User: The target is an HTH merR-type domain-containing protein from unclassified Bacteroidota.

Target sequence: MAEKLFYKIGEVADILSITPSQLRYWEQEFSFLKPKKNDKGTRYYSQKNIVQAQLVFHLLKEKGMTIAGAREYLERRKNDQSLEKLEVISTLKKTKTLLTEISQLLDSVK

Starting nanobody, numbered sequentially: QVQLQESGGGLVQAGGSLRLSCAASGSSISNELMGWYRQAPGKQREFVAISYLESTNYAGSVKGRFTISRDNAKNTVYLQMNSLEPEDTAVYYCNVYKNNQLYWGQGTQVTVSA

Co-folded model of the target and the binder:
Amino acid sequence: MAEKLFYKIGEVADILSITPSQLRYWEQEFSFLKPKKNDKGTRYYSQKNIVQAQLVFHLLKEKGMTIAGAREYLERRKNDQSLEKLEVISTLKKTKTLLTEISQLLDSVK
Amino acid sequence: QVQLQESGGGLVQAGGSLRLSCAASGSSISNELMGWYRQAPGKQREFVAISYLESTNYAGSVKGRFTISRDNAKNTVYLQMNSLEPEDTAVYYCNVYKNNQLYWGQGTQVTVSA
């Protein structure tokens, strides 16, 4: 196997040097952190879930944010990234409109 | 979408140094979570280092020997690896987490001979 697909909560907790209880608490508080669960409730973390947990660890432990502060920060960042997308789309539409106007003007002088 | 390309891997003797680069294209990395992970044959992919919001964090096994840094003007993240040991032999991957999506590079092989 070149790559492990899933990790159990104990493995992820060890990577982060926290308890499984702390990691379960983060799952409750951060809606984007949603590892899959089997019929017995065993959690299976993907690589993406590990990176998401590392993001939470960084905000709480390295940046010293509260849970509420980290949630607010992540929600604001999500909104800013959405606004950035909309600004790019708006700019492209304006550019298309201007190019269309230039093309029409060039045709009218012939 | 973000495309990542690692470079700088190779063969080095124990005690040596290498600097890995990860060039990003398609989007800016200035405000994004960038990381380095590694996978040795027969082992799971493991965390090495992350950089986010002007702060860094390292796996215990590499702390003090490896340094992650970035050059936002070149849209590139680096991993300086010093005091390399045979146990550091692995394929090294960079990643970026953006818009609830995780993007990986193709990896670069690092081999540390005794």
């Amino acid at each position: 196997m070149a790559e492990k697909l899933f990790y159990k909560i104990g493995e992820v907790a060890d990577i982060l040097s926290i308890t499984p209880s702390q990691l379960r608490y983060w799952e409750q508080e951060f809606s984007f952190l949603k590892p899959k669960k089997n019929d017995k409730g065993t959690r299976y973390y993907s690589q993406k879930n590990i990176v998401q947990a590392q993001l939470v660890f960084h905000l709480l432990k390295e940046k010293g944010m509260t849970i509420a502060g980290a949630r607010e920060y992540l929600e604001r960042r999500k909104n800013d990234q959405s606004l950035e997308k909309l600004e790019v789309i708006s700019t492209l539409k304006k550019t298309k409109t201007l190019l269309t106007e230039i093309s029409q003007l060039l045709d009218s002088v012939k | 979408q973000v495309q990542l390309q690692e470079s700088g891997g190779g063969l080095v003797q124990a005690g040596g140094s290498l600097r890995l680069s990860c060039a990003a294209s398609g989007s800016s990395i200035s405000n994004e979570l960038m990381g380095w992970y590694r996978q040795a044959p027969g082992k799971q992919r493991e965390f090495v280092a992350i950089s986010y919001l002007e702060s860094t964090n390292y796996a215990g096994s590499v702390k003090g020997r490896f340094t992650i840094s970035r050059d936002n003007a070149k849209n590139t993240v680096y991993l300086q690896m010093n005091s390399l040991e045979p146990e550091d032999t692995a394929v090294y991957y960079c990643n970026v987490y953006k818009n609830n999506q995780l993007y990986w590079g193709q990896g670069t092989q690092v081999t540390v001979s005794a």

However plausible, all structures and binding effects here are predictions, not measurements.

The first variant is L33E+L53F. Nanobody L33 packs against target L55, while L53 grazes target K63 and Y73. Does this pair hurt predicted binding?

Reply: Yes, predicted binding falls sharply, so the parent sequence stays. No reliable pose emerges. A charge beside target L55 may be costly, but neither mutation is tested alone.

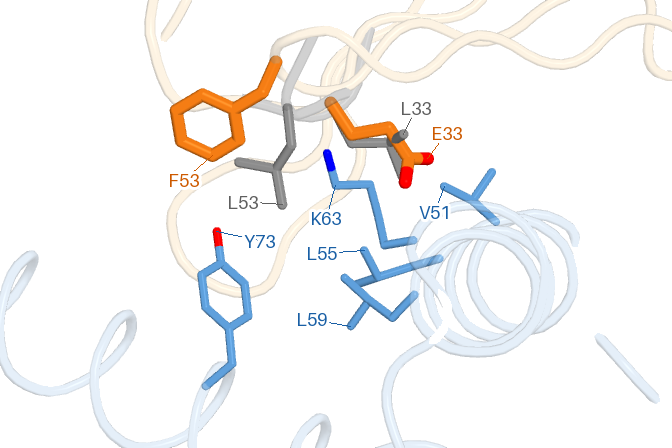
L33E+L53F overlaid on the parent's pose near target L55, K63 and Y73, with old side chains gray, new ones orange and target residues blue. Here and below, any dashes link polar atoms that lie close in one sampled model; some don't hold up in repeat predictions, and the text doesn't count them.

User: Y52 touches target L55, H58 and L59 and hydrogen-bonds to Y73 and R77; S55 skims target H58 and K63. Would Y52I+S55N be expected to raise or lower binding?

Reply: It is predicted to lower it. The new contacts are uncertain, but isoleucine cannot supply tyrosine's side-chain hydrogen bonds, which may contribute.

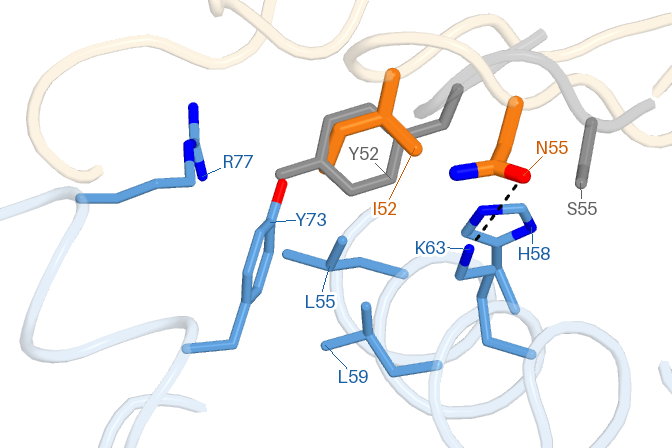
Y52I+S55N near target H58, K63, Y73 and R77.

User: N100 makes a backbone hydrogen bond with target K48 and also bonds to Q52. Briefly, what is the expected effect of N100I?

Reply: It is expected to diminish binding. There is no dependable pose, though losing a polar partner for target Q52 is a plausible cause.

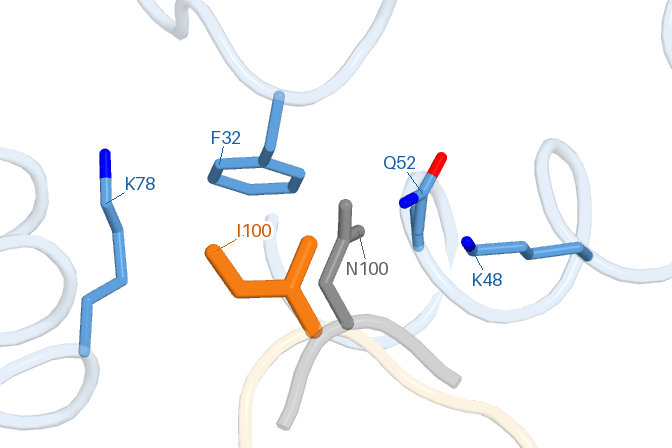
N100I beside target K48 and Q52.

User: S55 lightly touches target H58 and K63, and L102 rests on target Q47, K48 and V51. Would S55T+L102F outcompete the parent sequence?

Reply: Yes, by a wide predicted margin, and it becomes the parent sequence. T55 packs against target F57, H58 and E62, with a hydrogen bond to H58 and a backbone one to Q54. F102 keeps leucine's partners. The pose shifts: nanobody L33 gains target V51 and Q54, Y37 trades target V51 for Q47, and nanobody Q44 and R45 lose target Y7. Both larger side chains may fit more snugly, but their contributions cannot be separated here.

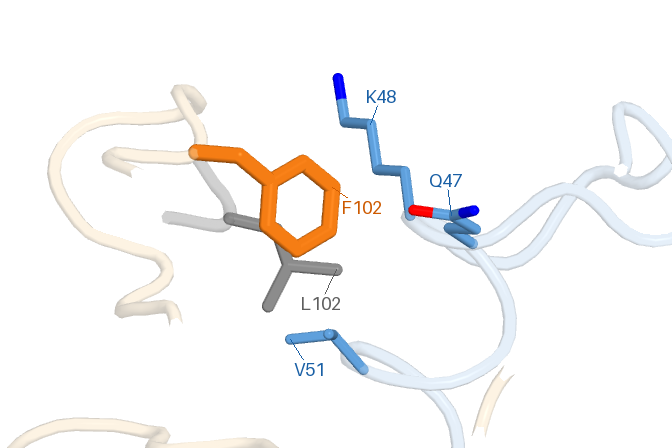
L102F against target Q47, K48 and V51.

User: Y52 still hydrogen-bonds to target Y73 and R77, and E54 forms a salt bridge with target K63, close to E62. Does Y52F+E54D hurt modelled binding?

Reply: Yes, the predicted loss is large, with no settled pose. Although both mutations are conservative, phenylalanine lacks the bonding hydroxyl, and the shorter aspartate may not reach target K63.

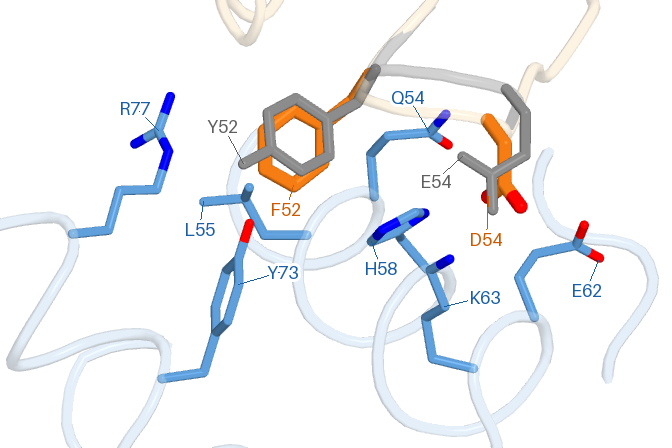
Y52F+E54D overlaid on the parent's pose near target E62, K63, Y73 and R77.

User: F102 lies against target Q47, K48 and V51. Is F102W predicted to raise or lower binding?

Reply: Lower it greatly, according to the prediction. The variant cannot be placed reliably; tryptophan's double ring may be too bulky for this patch.

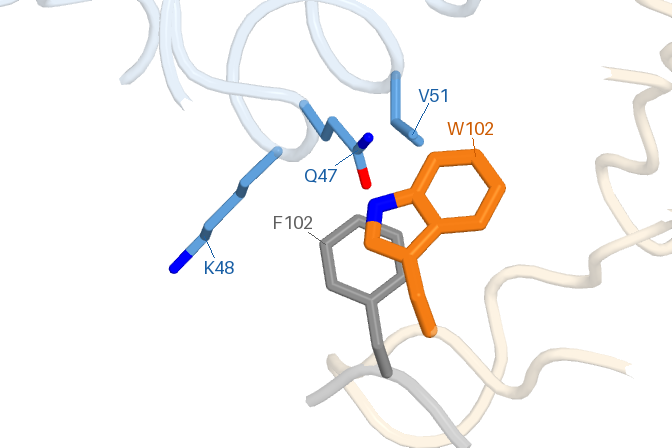
F102W beside target Q47, K48 and V51.

User: In CDR2, S51 only brushes target Q54, and Y58 target I15. What is the expected effect of S51V+Y58L?

Reply: It is expected to enhance binding, and both mutations carry forward. V51 and L58 make the same marginal contacts, so the interface does not explain the gain.

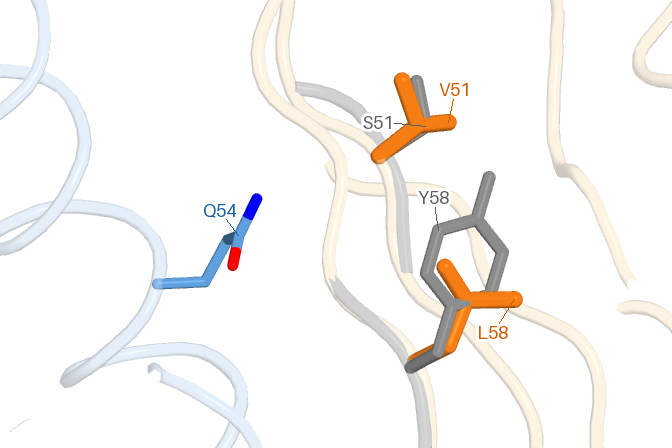
S51V+Y58L with target Q54.

User: E32 forms a salt bridge with target R77, while N57 touches target I15 and L16 and hydrogen-bonds to Q54. Would E32S+N57L outcompete the parent sequence?

Reply: No, it is predicted to lose heavily, with no trustworthy pose. Serine lacks the charge and leucine the amide, so either lost polar interaction could be responsible.

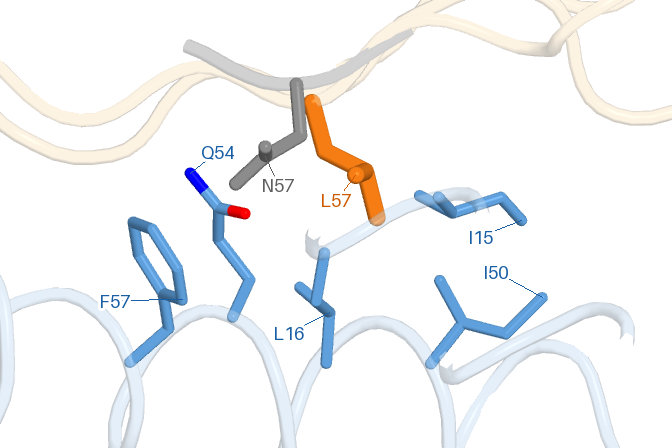
N57L overlaid on the parent's pose near target I15, L16 and Q54.

User: T55 nestles among target Q54, F57, H58 and E62, while K98 in CDR3 has no consistent contact. Is T55Y+K98N expected to hurt binding?

Reply: Yes, modelled binding is far weaker, and the pose is unresolved. Tyrosine may crowd threonine's site, though K98N could also matter.

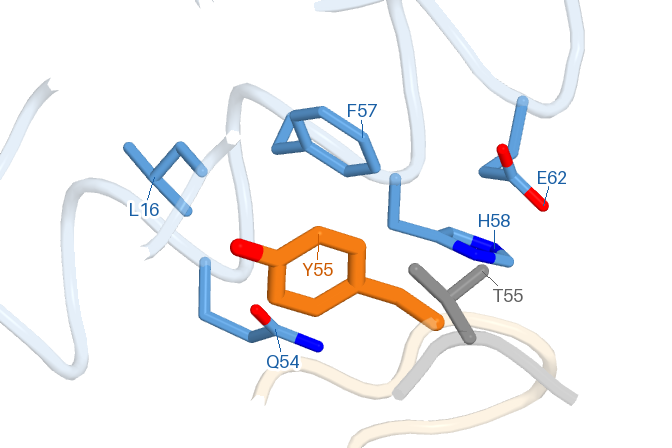
T55Y overlaid on the parent's pose near target F57, H58 and E62.

User: T55 hydrogen-bonds to target H58, and its neighbor T56 grazes target Q54. Would T55K+T56N be expected to raise or lower binding?

Reply: Lower it steeply, the prediction suggests. Without a clear pose, I can only infer that a long lysine replaces compact threonine poorly; T56N's share is unknown.

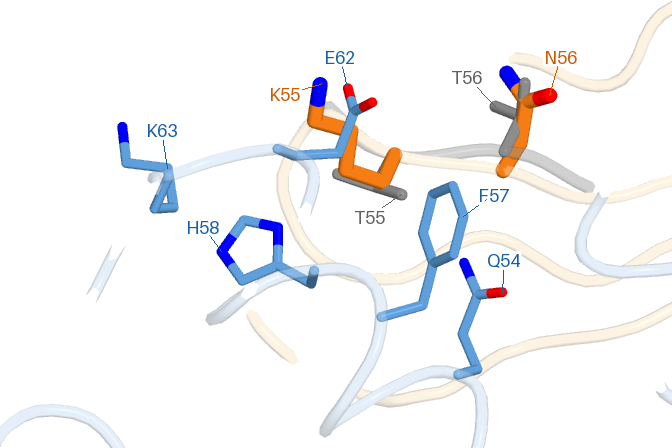
T55K+T56N overlaid on the parent's pose near target Q54, H58 and E62.

User: K98 has no stable partner on the target. What is the expected effect of K98L alone?

Reply: It is expected to diminish binding greatly, leaving no reliable pose. The parent's contacts do not explain this, though lysine's charge or its influence on the loop might.

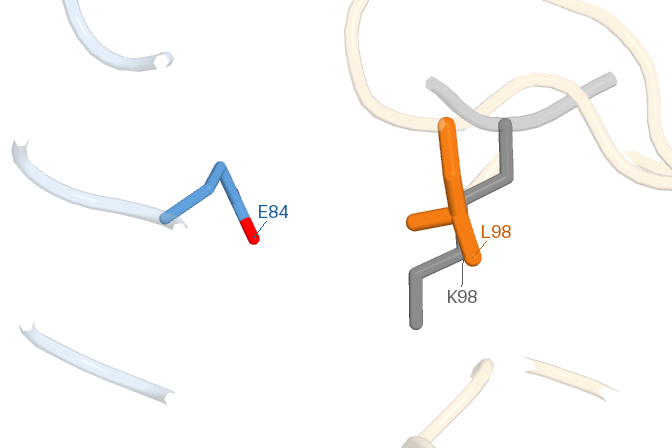
K98L with target E84.

User: L33 in CDR1 sits against target V51, Q54 and L55. Would L33V outcompete the parent sequence?

Reply: Yes, it is predicted to, and it becomes the parent sequence. V33 keeps target V51 and L55 but gives up Q54. Nanobody E32 gains a hydrogen bond to target Q81, nanobody I50 meets target I50, and nanobody R45 loses its salt bridge to target E3. A smaller hydrophobic residue may let the surfaces settle closer.

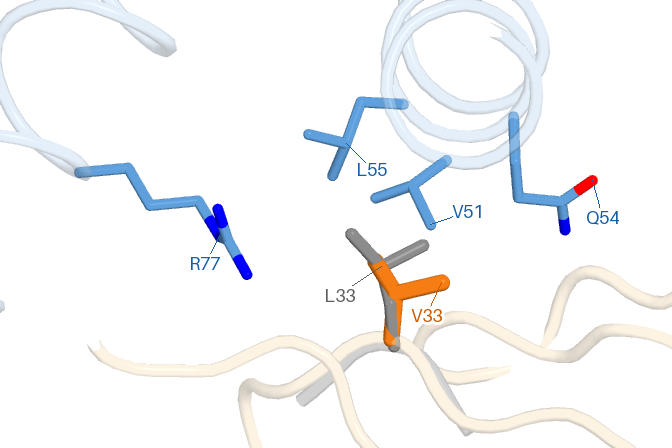
L33V beside target V51, Q54 and L55.

User: Y52 touches target L55 and H58 and bonds to Y73 and R77; N57 contacts target I15, L16 and Q54. Does Y52M+N57R hurt computed binding?

Reply: Yes, predicted binding drops substantially. M52 retains only target L55 and H58. R57 keeps asparagine's partners, adding target F57 and a hydrogen bond to the L16 backbone. Three other nanobody contacts vanish: E32 with target Q81, I50 with target I50, and E54 with target K63. Arginine's additions apparently cannot offset these losses and the missing tyrosine bonds.

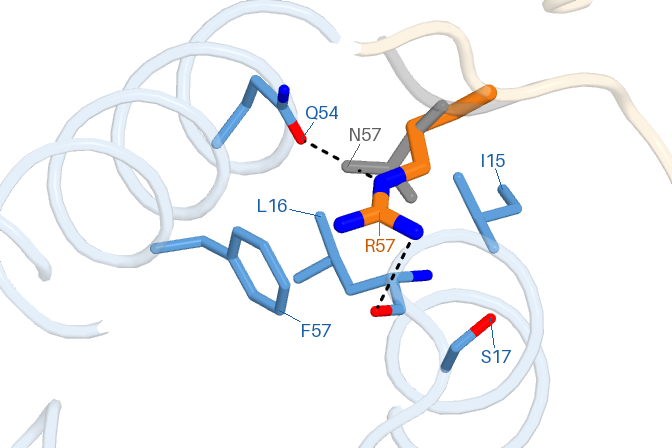
N57R near target I15, L16, Q54 and F57.

User: E32 bonds to target R77 and Q81, close to E84, and V33 touches target V51 and L55. Is E32Y+V33E predicted to raise or lower binding?

Reply: A large fall is expected, with no convincing pose. The variant removes a salt bridge and again puts glutamate by a hydrophobic patch; either could account for it.

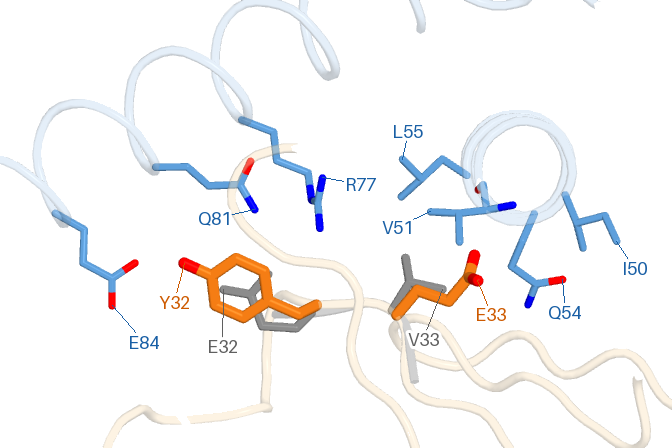
E32Y+V33E overlaid on the parent's pose near target V51, L55, R77 and Q81.

User: Nanobody I50 packs against target I50, V51 and Q54, and T55 against target F57, H58 and E62. What is the expected effect of I50N+T55R?

Reply: It is expected to diminish binding severely. N50 only hydrogen-bonds to target Q54. R55 touches target F57 and forms a salt bridge with E62, but loses Q54 and H58. Nanobody K63 and N100 gain bonds to target D14 and K48, while nanobody E32 and Y52 lose theirs to target Q81 and Y73. New polar contacts seem a poor exchange for close packing.

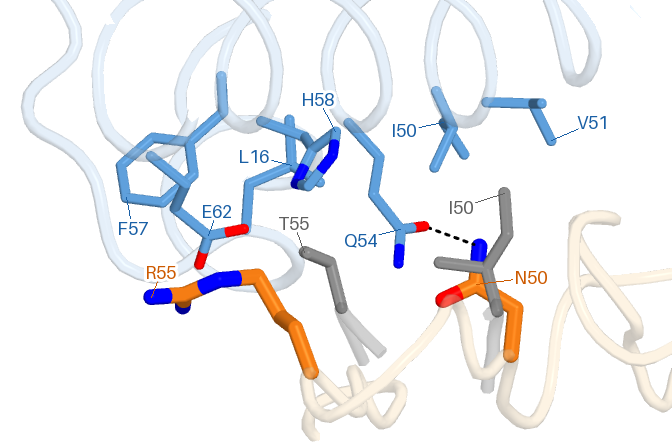
I50N+T55R near target I50, Q54, F57 and E62.

User: N31 has a backbone hydrogen bond with target R77, and nanobody I50 covers target I50, V51 and Q54. Would N31E+I50D outcompete the parent sequence?

Reply: No, it is predicted to fall far behind, and its placement is uncertain. Burying aspartate against hydrophobic residues is a likely penalty, though N31E may contribute.

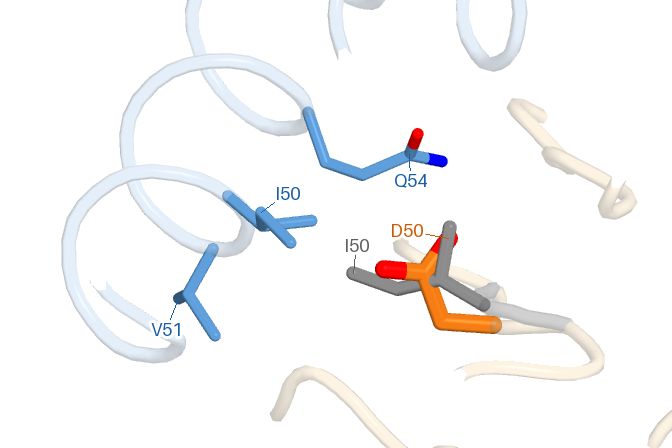
I50D overlaid on the parent's pose near target I50, V51 and Q54.

User: F102 touches target Q47, K48 and V51, as the original leucine does. Is the reversion F102L predicted to hurt binding?

Reply: Yes, computed binding is much weaker, with no dependable pose. This single mutation shows that phenylalanine matters in the current parent sequence, perhaps because its flat ring covers the patch more fully.

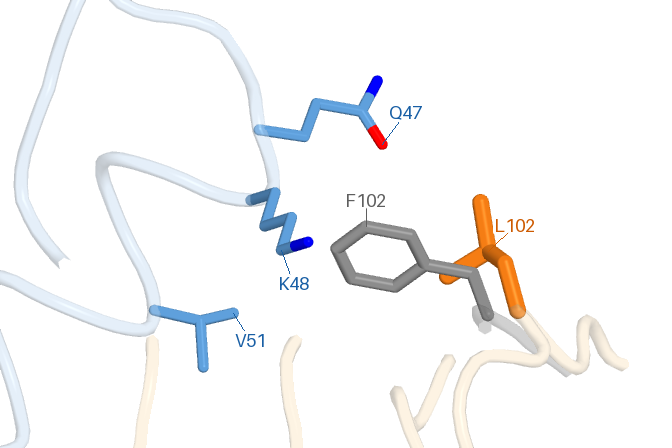
F102L overlaid on the parent's pose near target Q47, K48 and V51.

User: E32 and E54 pair with target R77 and K63, but also lie near the like charges of target E84 and E62. Would E32R+E54A be expected to raise or lower binding?

Reply: It is predicted to lower it considerably. R32 pairs with target E84 instead, and A54 has no lasting contact. Nanobody N31 and Y52 lose their bonds to target R77 and Y73, respectively. The original interactions seem worth more than relief from repulsion.

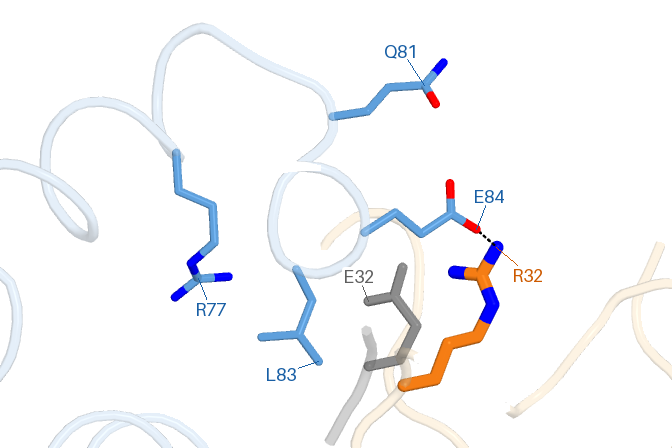
E32R near target R77, Q81 and E84.

User: Y52 contacts target L55, H58, Y73 and R77, while L58 skims target I15. What is the expected effect of Y52N+L58G?

Reply: It is expected to diminish binding sharply, and no clear pose emerges. Asparagine probably cannot span tyrosine's contacts, and glycine may loosen CDR2.

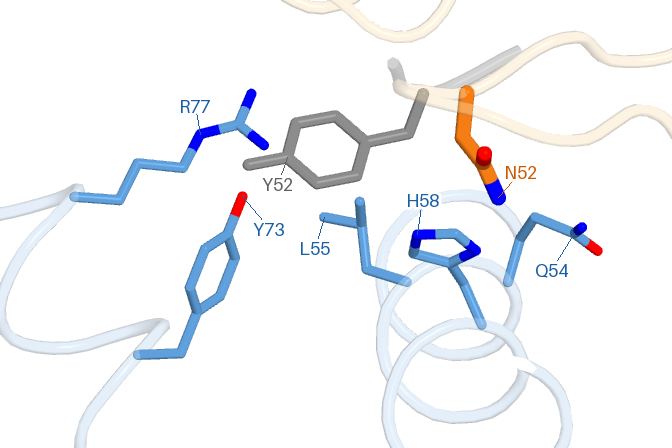
Y52N near target L55, H58, Y73 and R77.

User: Which design is best overall?

Reply: The one carrying L33V+S51V+S55T+Y58L+L102F. Its interface is modelled with confidence, and it is predicted to bind far better than the starting nanobody.

Final sequence: QVQLQESGGGLVQAGGSLRLSCAASGSSISNEVMGWYRQAPGKQREFVAIVYLETTNLAGSVKGRFTISRDNAKNTVYLQMNSLEPEDTAVYYCNVYKNNQFYWGQGTQVTVSA

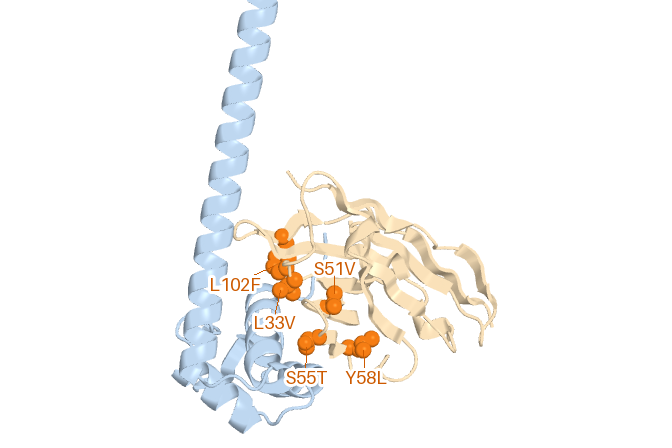
The final complex, with the target pale blue, the nanobody pale orange and side chains that differ from the start as orange spheres.

User: What does this target want from a binder?

Reply: The predictions favor close packing along the target's helical stretch from Q47 to E62. On the nanobody, that means phenylalanine at 102, a small hydrophobic valine at 33, isoleucine at 50 and a compact, hydrogen-bonding threonine at 55. Tyrosine at 52 combines packing with bonds to target Y73 and R77.

Around this core, they favor glutamates at 32 and 54, facing target R77 and K63, and lysine at 98, which pairs with target E84 in the final model. Nanobody N57 and N100 seem worth keeping, and S51V+Y58L helps for unclear reasons. Only positions 33, 98, 100 and 102 are tested singly, so the other preferences are less certain.

The predictions disfavor variants with acids at 33 or 50, long or bulky residues at 55, replacements for Y52 or K98, and leucine or tryptophan at 102. They also caution against gaining a salt bridge at the cost of existing packing and hydrogen bonds.